Target, a transglycosylase SLT domain-containing protein: MITWKAFILALIMQESGGNDRAIGDNGASHGPLQIQEACLIDANQWRKANGLSQFKFPDDCYDRNKSEAILIAYLHRYATEERLGRVPTIEDYARIWNGGPNGYKKQATVKYWSKLEKRLRVK

Starting binder, a nanobody: QVQLVESGGGLVQAGGSLRLSCAASGFDDDYGALYWYRQAPGKEREWVAAIWYSGGTTEYADSVKGRFTISRDNAKNTVYLQMNSLKPEDTAVYYCYVFSLGVYWGQGTQVTVSA

Folding the sequences together gives this model.
């Protein structure tokens, strides 16, 4: 059975190889989950609507706990039953993280999910 | 079946303390995040506190900062909300809410703070 802990660790390994100081995509992506500024802005909107604190780009993207919080906020915005027309799966979570709000139906995110799924099964 | 059970509510005088519990069952492992929300009569549900699995990062609504503390006991799959210096405006039904590989709400526990 796949757990949240296994999912988040697999995402971290896939995005940064576990390097909390990683910088990718020509300086656009930061930290263990390779967060970009637009992603943080989206996450902060959900967090503001729920009375939660606002994170700062890029410094907060290097903190594992804050990166997880950003991911969770992002998924609250886009990985919803209302948007998808069905209960989101772990595949939907991964593909939305990789490819944005419509990532769950983009061909470009299929390989990303395939690689992540293999990480989750090897354990 | 996943279940969240709140407990620890009750009647308390202003200035007093209560500790709420949210016991999770039907999960095989960790939550992603657990939130406490509350809803006073005639008001919308509002967020109170949050805790994440990955090391217990915590956050609090401004109205409760310094008075409420969220914590968890992983061995018991239970999250606590310690509520100190309670005020009448803290009167509400308190709900736990879990975001993980799904979305789950508890049934709520009543907290009443008398003047």
């Amino acid at each position: 059975m796949i757990t949240w802990k296994a999912f988040i660790l697999a995402l971290i390994m896939q995005e940064s190889g576990g390097n909390d100081r990683a910088i990718g995509d020509n300086g656009a992506s930061h930290g263990p989950l390779q967060i970009q500024e637009a992603c943080l802005i989206d996450a902060n909107q959900w967090r503001k609507a729920n009375g939660l604190s606002q994170f700062k780009f890029p410094d907060d993207c290097y903190d594992r706990n804050k990166s997880e919080a950003i991911l969770i906020a992002y998924l609250h915005r886009y990985a919803t039953e209302e948007r998808l027309g069905r209960v989101p799966t772990i595949e939907d979570y991964a593909r939305i993280w990789n490819g944005g709000p419509n990532g769950y139906k983009k061909q470009a995110t299929v390989k990303y999910w395939s690689k992540l799924e293999k990480r989750l099964r090897v354990k | 079946q996943v279940q969240l059970v709140e407990s620890g509510g009750g009647l308390v005088q202003a200035g007093g303390s209560l500790r709420l519990s949210c016991a999770a069952s039907g999960f095989d492992d960790d939550y992603g995040a657990l939130y406490w929300y509350r809803q006073a009569p005639g008001k919308e549900r509002e967020w109170v506190a949050a805790i994440w699995y990955s090391g217990g990062t915590t956050e609090y609504a401004d109205s409760v900062k310094g008075r409420f503390t969220i914590s968890r006991d992983n061995a018991k799959n239970t999250v606590y909300l310690q509520m100190n210096s309670l005020k009448p405006e803290d009167t509400a039904v308190y709900y736990c809410y879990v975001f993980s590989l799904g979305v789950y709400w508890g049934q709520g526990t009543q907290v009443t703070v008398s003047a």

The site is mostly helical. It includes the target's hydrophobic W4, F7, I72, L75 and I90, its Y93 and H76, and its polar or charged R47, N65 and E68. The nanobody meets it mainly through CDR2 and CDR3, with help from the framework. Numbering is sequential along each chain, and residues belong to the binder unless marked as the target's.

Every structure and outcome here is computed, and no binding has been measured. Each candidate is made from, and compared with, the best design so far, called the parent.

## Candidate 1

The binder with Y31L, A33K and Y53H is a far weaker predicted hit than the parent. In CDR1, Y31 and A33 only graze target W4 and I72, respectively, while Y53 in CDR2 hydrogen-bonds to target K5. The variant cannot be placed reliably. A lysine beside hydrophobic I72 may be costly, but the three swaps cannot be separated.

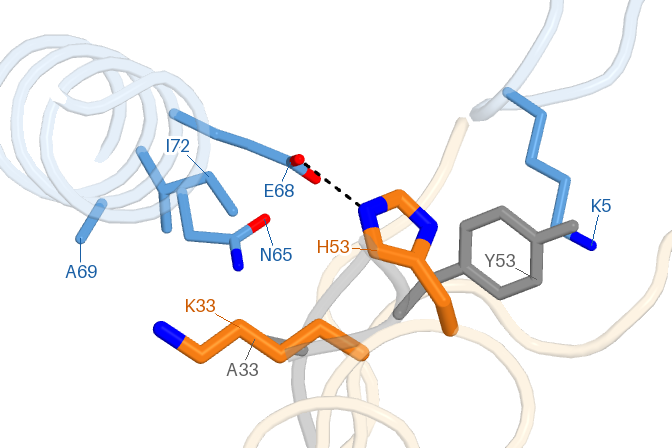
Y53H and A33K near target K5, E68 and I72, with old side chains gray, new ones orange and target residues blue. Only one of the repeated predictions is pictured each time, with dashes for its possible hydrogen bonds; only those that persist from model to model count as bonds in the text.

## Candidate 2

The Y31R, Y35D, E59L variant looks like a much worse binder in prediction, with no dependable arrangement on the target. In the parent, E59 in CDR2 forms a salt bridge with target R47 and a hydrogen bond with target S53. Leucine can make neither, and the CDR1 swaps also put charges near hydrophobic surface.

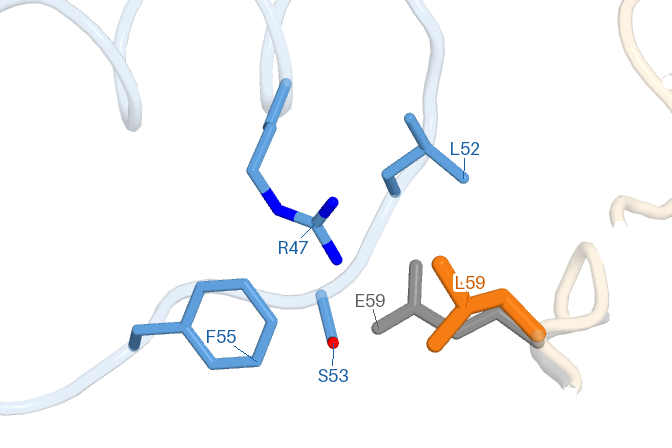
E59L, laid onto the parent's pose, near target R47, L52 and S53.

## Candidate 3

Y31F and Y35R together sharply lower predicted affinity, leaving the binding mode uncertain. Y31F only removes a hydroxyl. Y35R replaces a ring lying lightly against target W46, L52, I72 and H76 with a positive charge. That makes arginine the likelier culprit, though it is not tested alone.

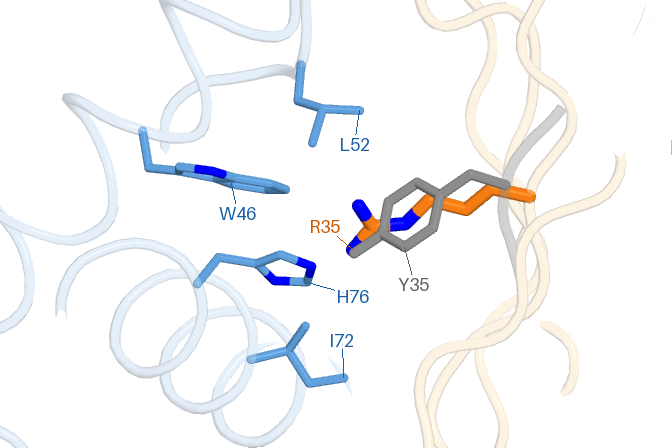
Y35R near target W46, L52, I72 and H76.

## Candidate 4

With E59W alone, the binder is a far weaker predicted hit and has no trustworthy placement. Glutamate touches target L52 while pairing with target R47 and S53. Tryptophan offers more hydrophobic surface but, like the earlier leucine, has no negative charge, which suggests that the salt bridge matters.

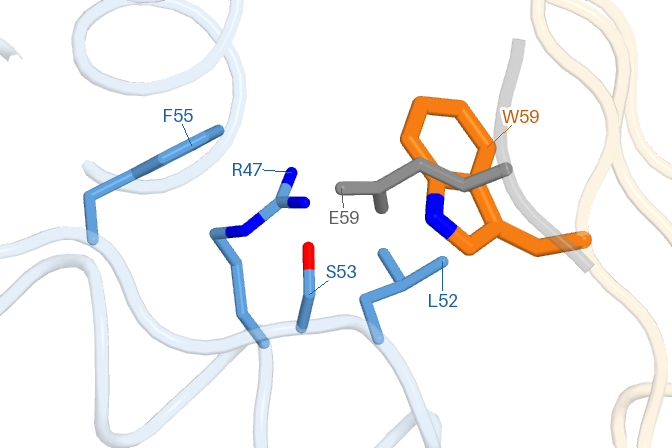
E59W near target R47, L52 and S53.

## Candidate 5

The L101F variant looks like a better binder than the parent in the model. At this CDR3 position, leucine rests against target T3, W4 and I90. Phenylalanine keeps those contacts and reaches target F7 and Y93, while its backbone hydrogen-bonds to that tyrosine. The larger ring probably fills this aromatic patch more completely.

In CDR1, D30 also settles against target T3 and W4, hydrogen-bonding to the latter's backbone. This candidate becomes the parent.

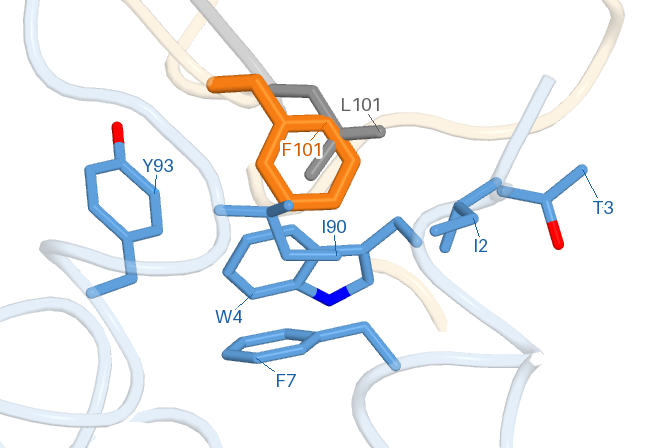
L101F among target T3, W4, F7, I90 and Y93.

## Candidate 6

Combining S54R, G55S and F99L greatly lowers predicted affinity, and no convincing complex emerges. S54 and G55 in CDR2 have little contact to lose. F99 in CDR3, however, nestles among target W4, I72, L75, H76 and Y93, a surface that the smaller leucine may fail to cover.

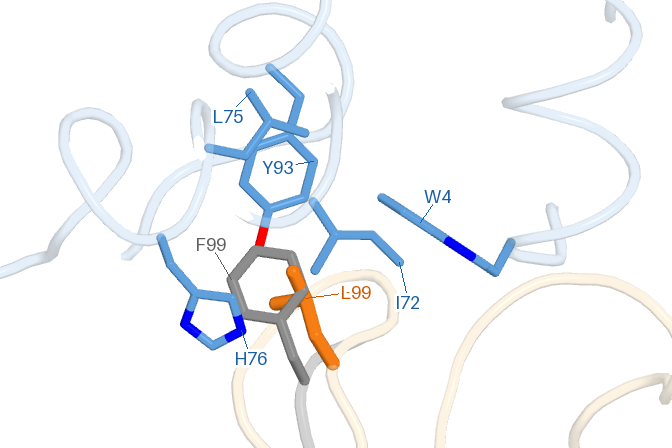
F99L among target W4, I72, L75, H76 and Y93.

## Candidate 7

The binder with G32A, S54R and F99L is a far weaker predicted hit, again without a reliable placement. G32 in CDR1 skims target W4, E68 and I72, and alanine adds a methyl there. Both S54R and F99L recur from the previous candidate, so suspicion falls on either.

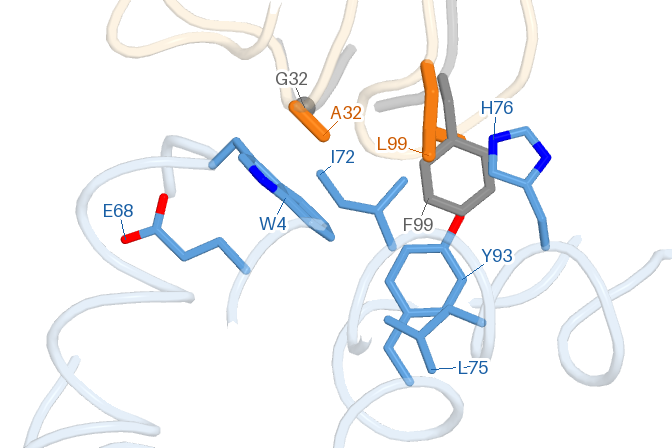
F99L and G32A near target W4, E68, I72 and H76.

## Candidate 8

The Y31P, G32A, G55S variant is predicted to bind about as well as the parent, which stays. A32 now leans on target W4 and S55 on target N65, while D28 and D29 meet target M1 and T3, respectively. However, P31 makes no lasting contact and D30 loses its hold on target T3 and W4. Proline may reshape CDR1 so that gains and losses cancel.

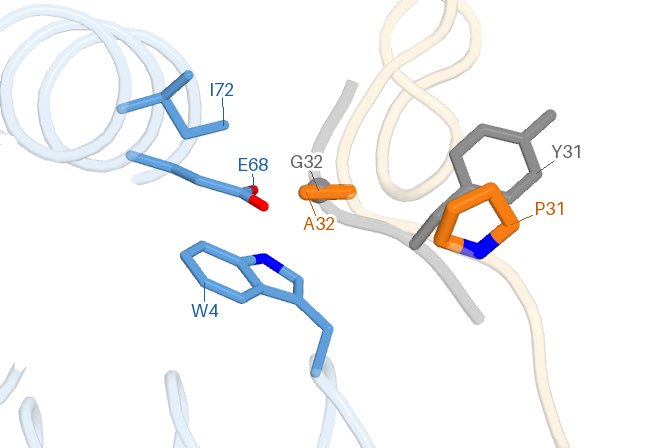
G32A and Y31P near target W4, E68 and I72.

## Candidate 9

Y31W, Y53M and F101Y cut predicted affinity steeply. W31 still only brushes target W4. M53 retains a faint touch on target K5, where tyrosine lay against target W4, K5 and E68. Y101 gains a hydrogen bond to the backbone of target I2 but loses target T3, F7 and Y93. The loss of ring contacts at either 53 or 101 could explain the drop.

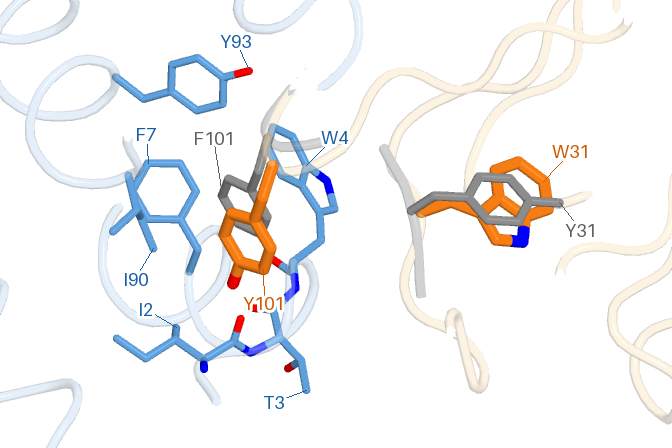
F101Y and Y31W near target I2, W4, F7, I90 and Y93.

## Candidate 10

With D29G and F99L, the binder is a weaker predicted hit than the parent. Position 29 has no steady contact before or after. L99 keeps only target H76 from the pocket that phenylalanine fills. Y35 also loses target H76, and G102 loses its backbone hydrogen bond to target Y93, so the disturbance seems to spread.

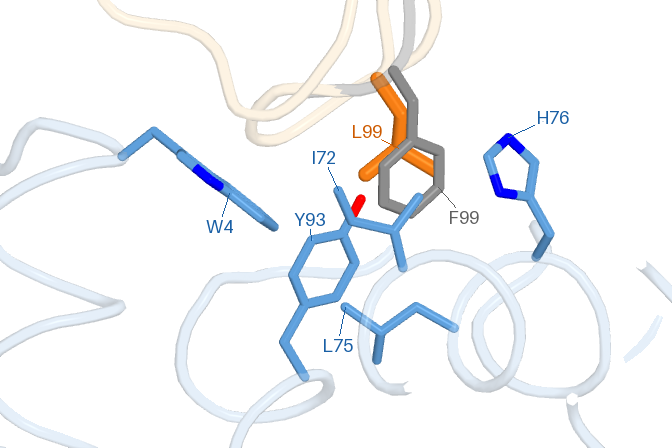
F99L beside target W4, I72, L75, H76 and Y93.

## Candidate 11

The D28T, G55S variant looks like a much better binder in prediction and becomes the parent. In CDR1, T28 sits against target M1, which aspartate only grazed, and an uncharged side chain with a methyl plausibly suits methionine better. S55 reaches target N65, and S100 gains a backbone hydrogen bond to target Y93. G55S also appeared in candidate 8, which tied, but its companions differed, so neither swap can take sole credit.

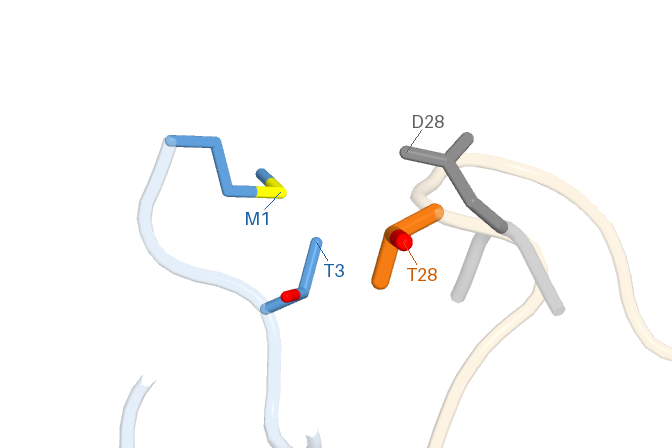
D28T near target M1 and T3.

## Candidate 12

Y31P with F99L lowers predicted affinity substantially, and the variant's position on the target is unresolved. Y31 only skims target W4, and proline there was tolerated in candidate 8. This points toward the loss of F99 from its pocket between target W4 and H76.

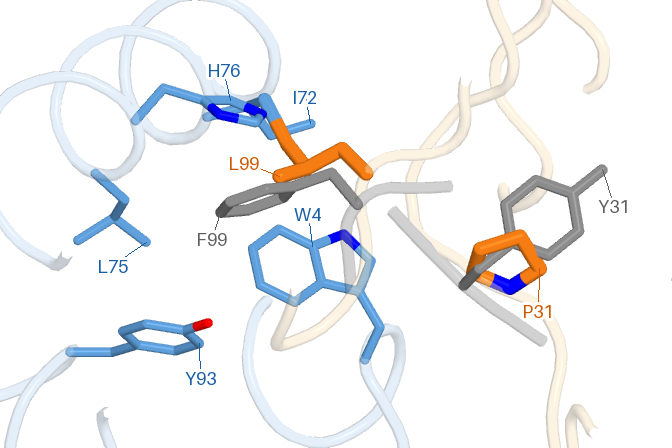
F99L and Y31P near target W4, I72, H76 and Y93.

## Candidate 13

The binder with D30P, Y35Q and F99W is a far weaker predicted hit, with no credible bound structure. Proline cannot reproduce D30's hydrogen bonds to the backbone of target W4 and K5. Glutamine removes the ring lying against target W46 and H76, and tryptophan may overfill F99's pocket. Any of these could be responsible.

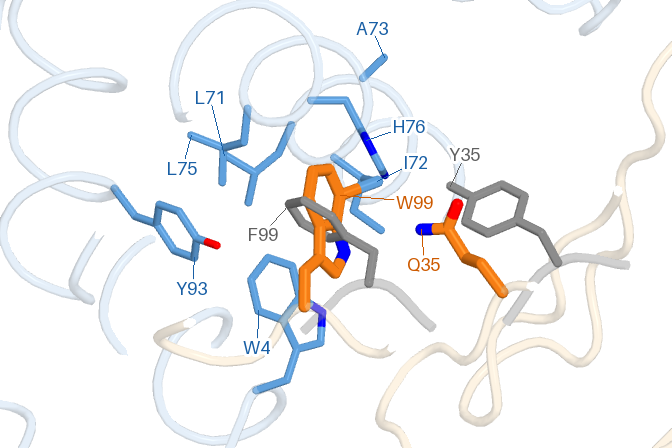
F99W and Y35Q near target W4, I72, L75, H76 and Y93.

## Candidate 14

On the current parent, the G32A, S54R, F99L variant again looks like a much worse binder, but this time the prediction gives readable contacts. A32 fits against target W4 and I72. R54 hydrogen-bonds to target N65 and forms a salt bridge with target E68, and Y35 gains a hydrogen bond to target H76.

Meanwhile, L99 holds only target H76, and T28 loses target M1. The new contacts apparently cannot make up for these losses.

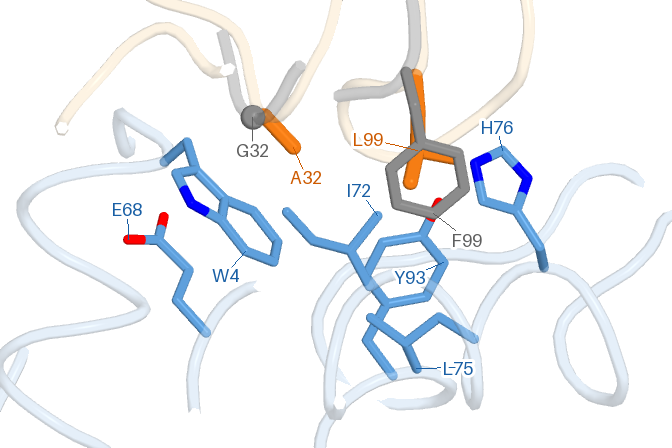
F99L and G32A near target W4, E68, I72, L75 and H76.

## Candidate 15

F99L by itself sharply lowers predicted affinity and leaves no dependable binding mode. Leucine is hydrophobic too, so the site probably needs the breadth of a flat ring to span target W4, I72, L75, H76 and Y93. This swap could account for the earlier declines that included it, so those say little against its companions.

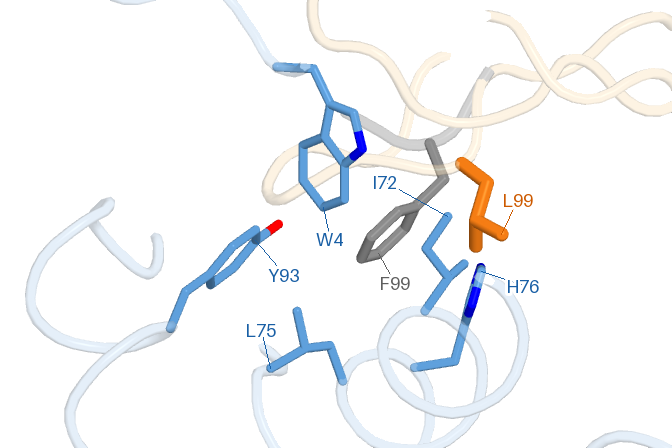
F99L, laid onto the parent's pose, among target W4, I72, L75, H76 and Y93.

## Candidate 16

The binder with G32A, W52Y and S54R is a stronger predicted hit and becomes the parent. A32 contacts target W4 and I72. In CDR2, Y52 keeps tryptophan's contact with target A69 and adds target I72. Where serine hardly reached the target, R54 hydrogen-bonds to target N65 and pairs with the negative charge of target E68.

F101 regains its backbone hydrogen bond to target Y93, although E59 loses its bonds to target S53 and F99 loses target W4. Compared with candidate 14, keeping F99 probably lets the new contacts pay off, but W52Y also differs and the credit stays shared.

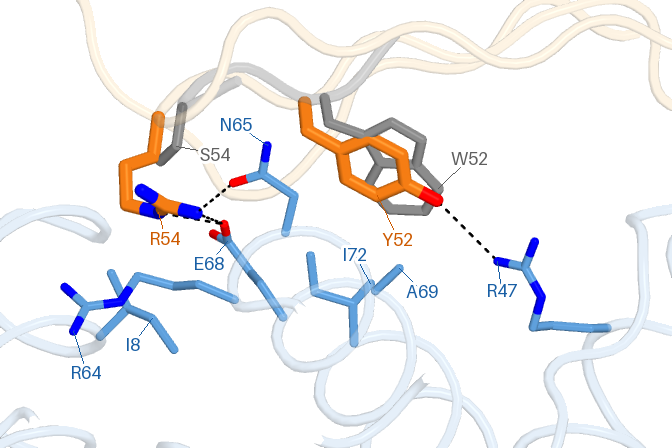
W52Y and S54R near target N65, E68, A69 and I72.

## Candidate 17

The R54K, T57R, F99L variant looks like a much worse binder in the model. K54 keeps the positive charge but leaves target N65 and E68 for target I8 and L9. T57 in CDR2 only brushed target N65, whereas R57 approaches target R47 and may be repelled. L99 loses target L75 and Y93. With F99L present, the cost of the other swaps is unclear.

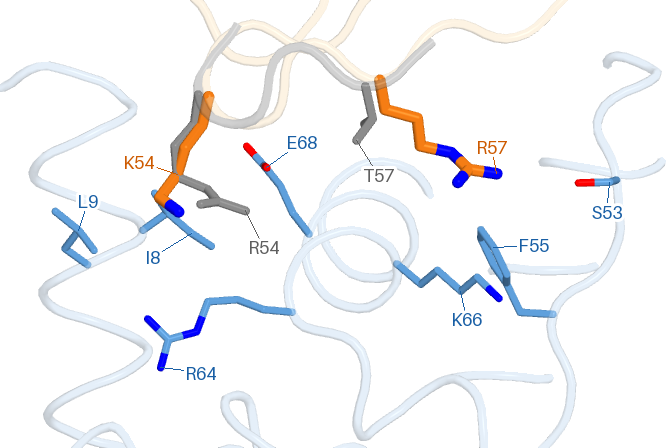
R54K and T57R near target I8, L9, R64 and E68.

## Candidate 18

D30Y, A33L and F99T bring predicted affinity down steeply, and the complex cannot be modelled with confidence. Tyrosine replaces the aspartate that hydrogen-bonds to the backbone of target W4 and K5. Leucine adds bulk beside target I72, and threonine is probably too small and polar for F99's pocket. Their separate effects are unknown.

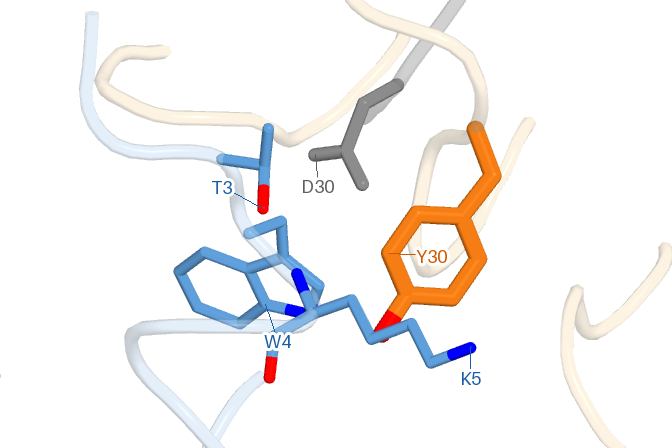
D30Y near target T3, W4 and K5.

## What this target wants

The best design overall is candidate 16: QVQLVESGGGLVQAGGSLRLSCAASGFTDDYAALYWYRQAPGKEREWVAAIYYRSGTTEYADSVKGRFTISRDNAKNTVYLQMNSLKPEDTAVYYCYVFSFGVYWGQGTQVTVSA

It carries D28T, G32A, W52Y, S54R, G55S and L101F. Its interface is modelled confidently, and it is predicted to bind far better than the starting nanobody.

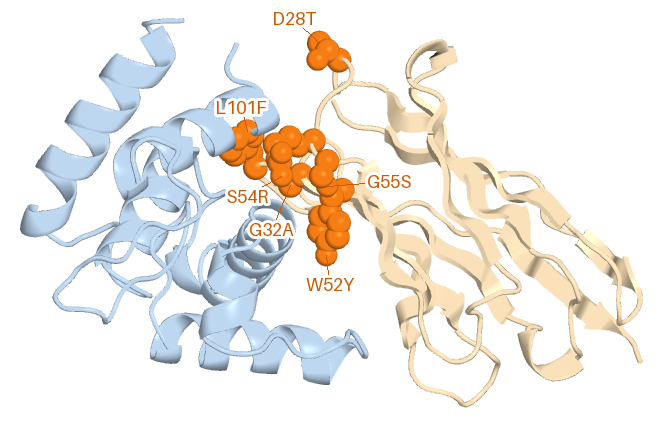
The final complex, with the target pale blue, the binder pale orange and side chains that differ from the start as orange spheres.

The predictions favor phenylalanine at both 99 and 101 in CDR3. F99 covers target I72, L75, H76 and Y93, while F101 covers target W4, F7, I90 and Y93. They also favor glutamate at 59, opposite target R47. These three preferences rest on single swaps.

Combined swaps support small side chains at 28, 32 and 55, tyrosine at 52, and arginine at 54 facing target E68. D30 and Y35 seem worth keeping for their backbone hydrogen bonds and ring contacts, respectively. Y37, W47 and Y97 also contact the target but are never varied.

The clearest swaps to avoid are F99L and E59W. More tentatively, the predictions disfavor charges at 33 or 35, near hydrophobic surface, and a positive charge at 57, near target R47.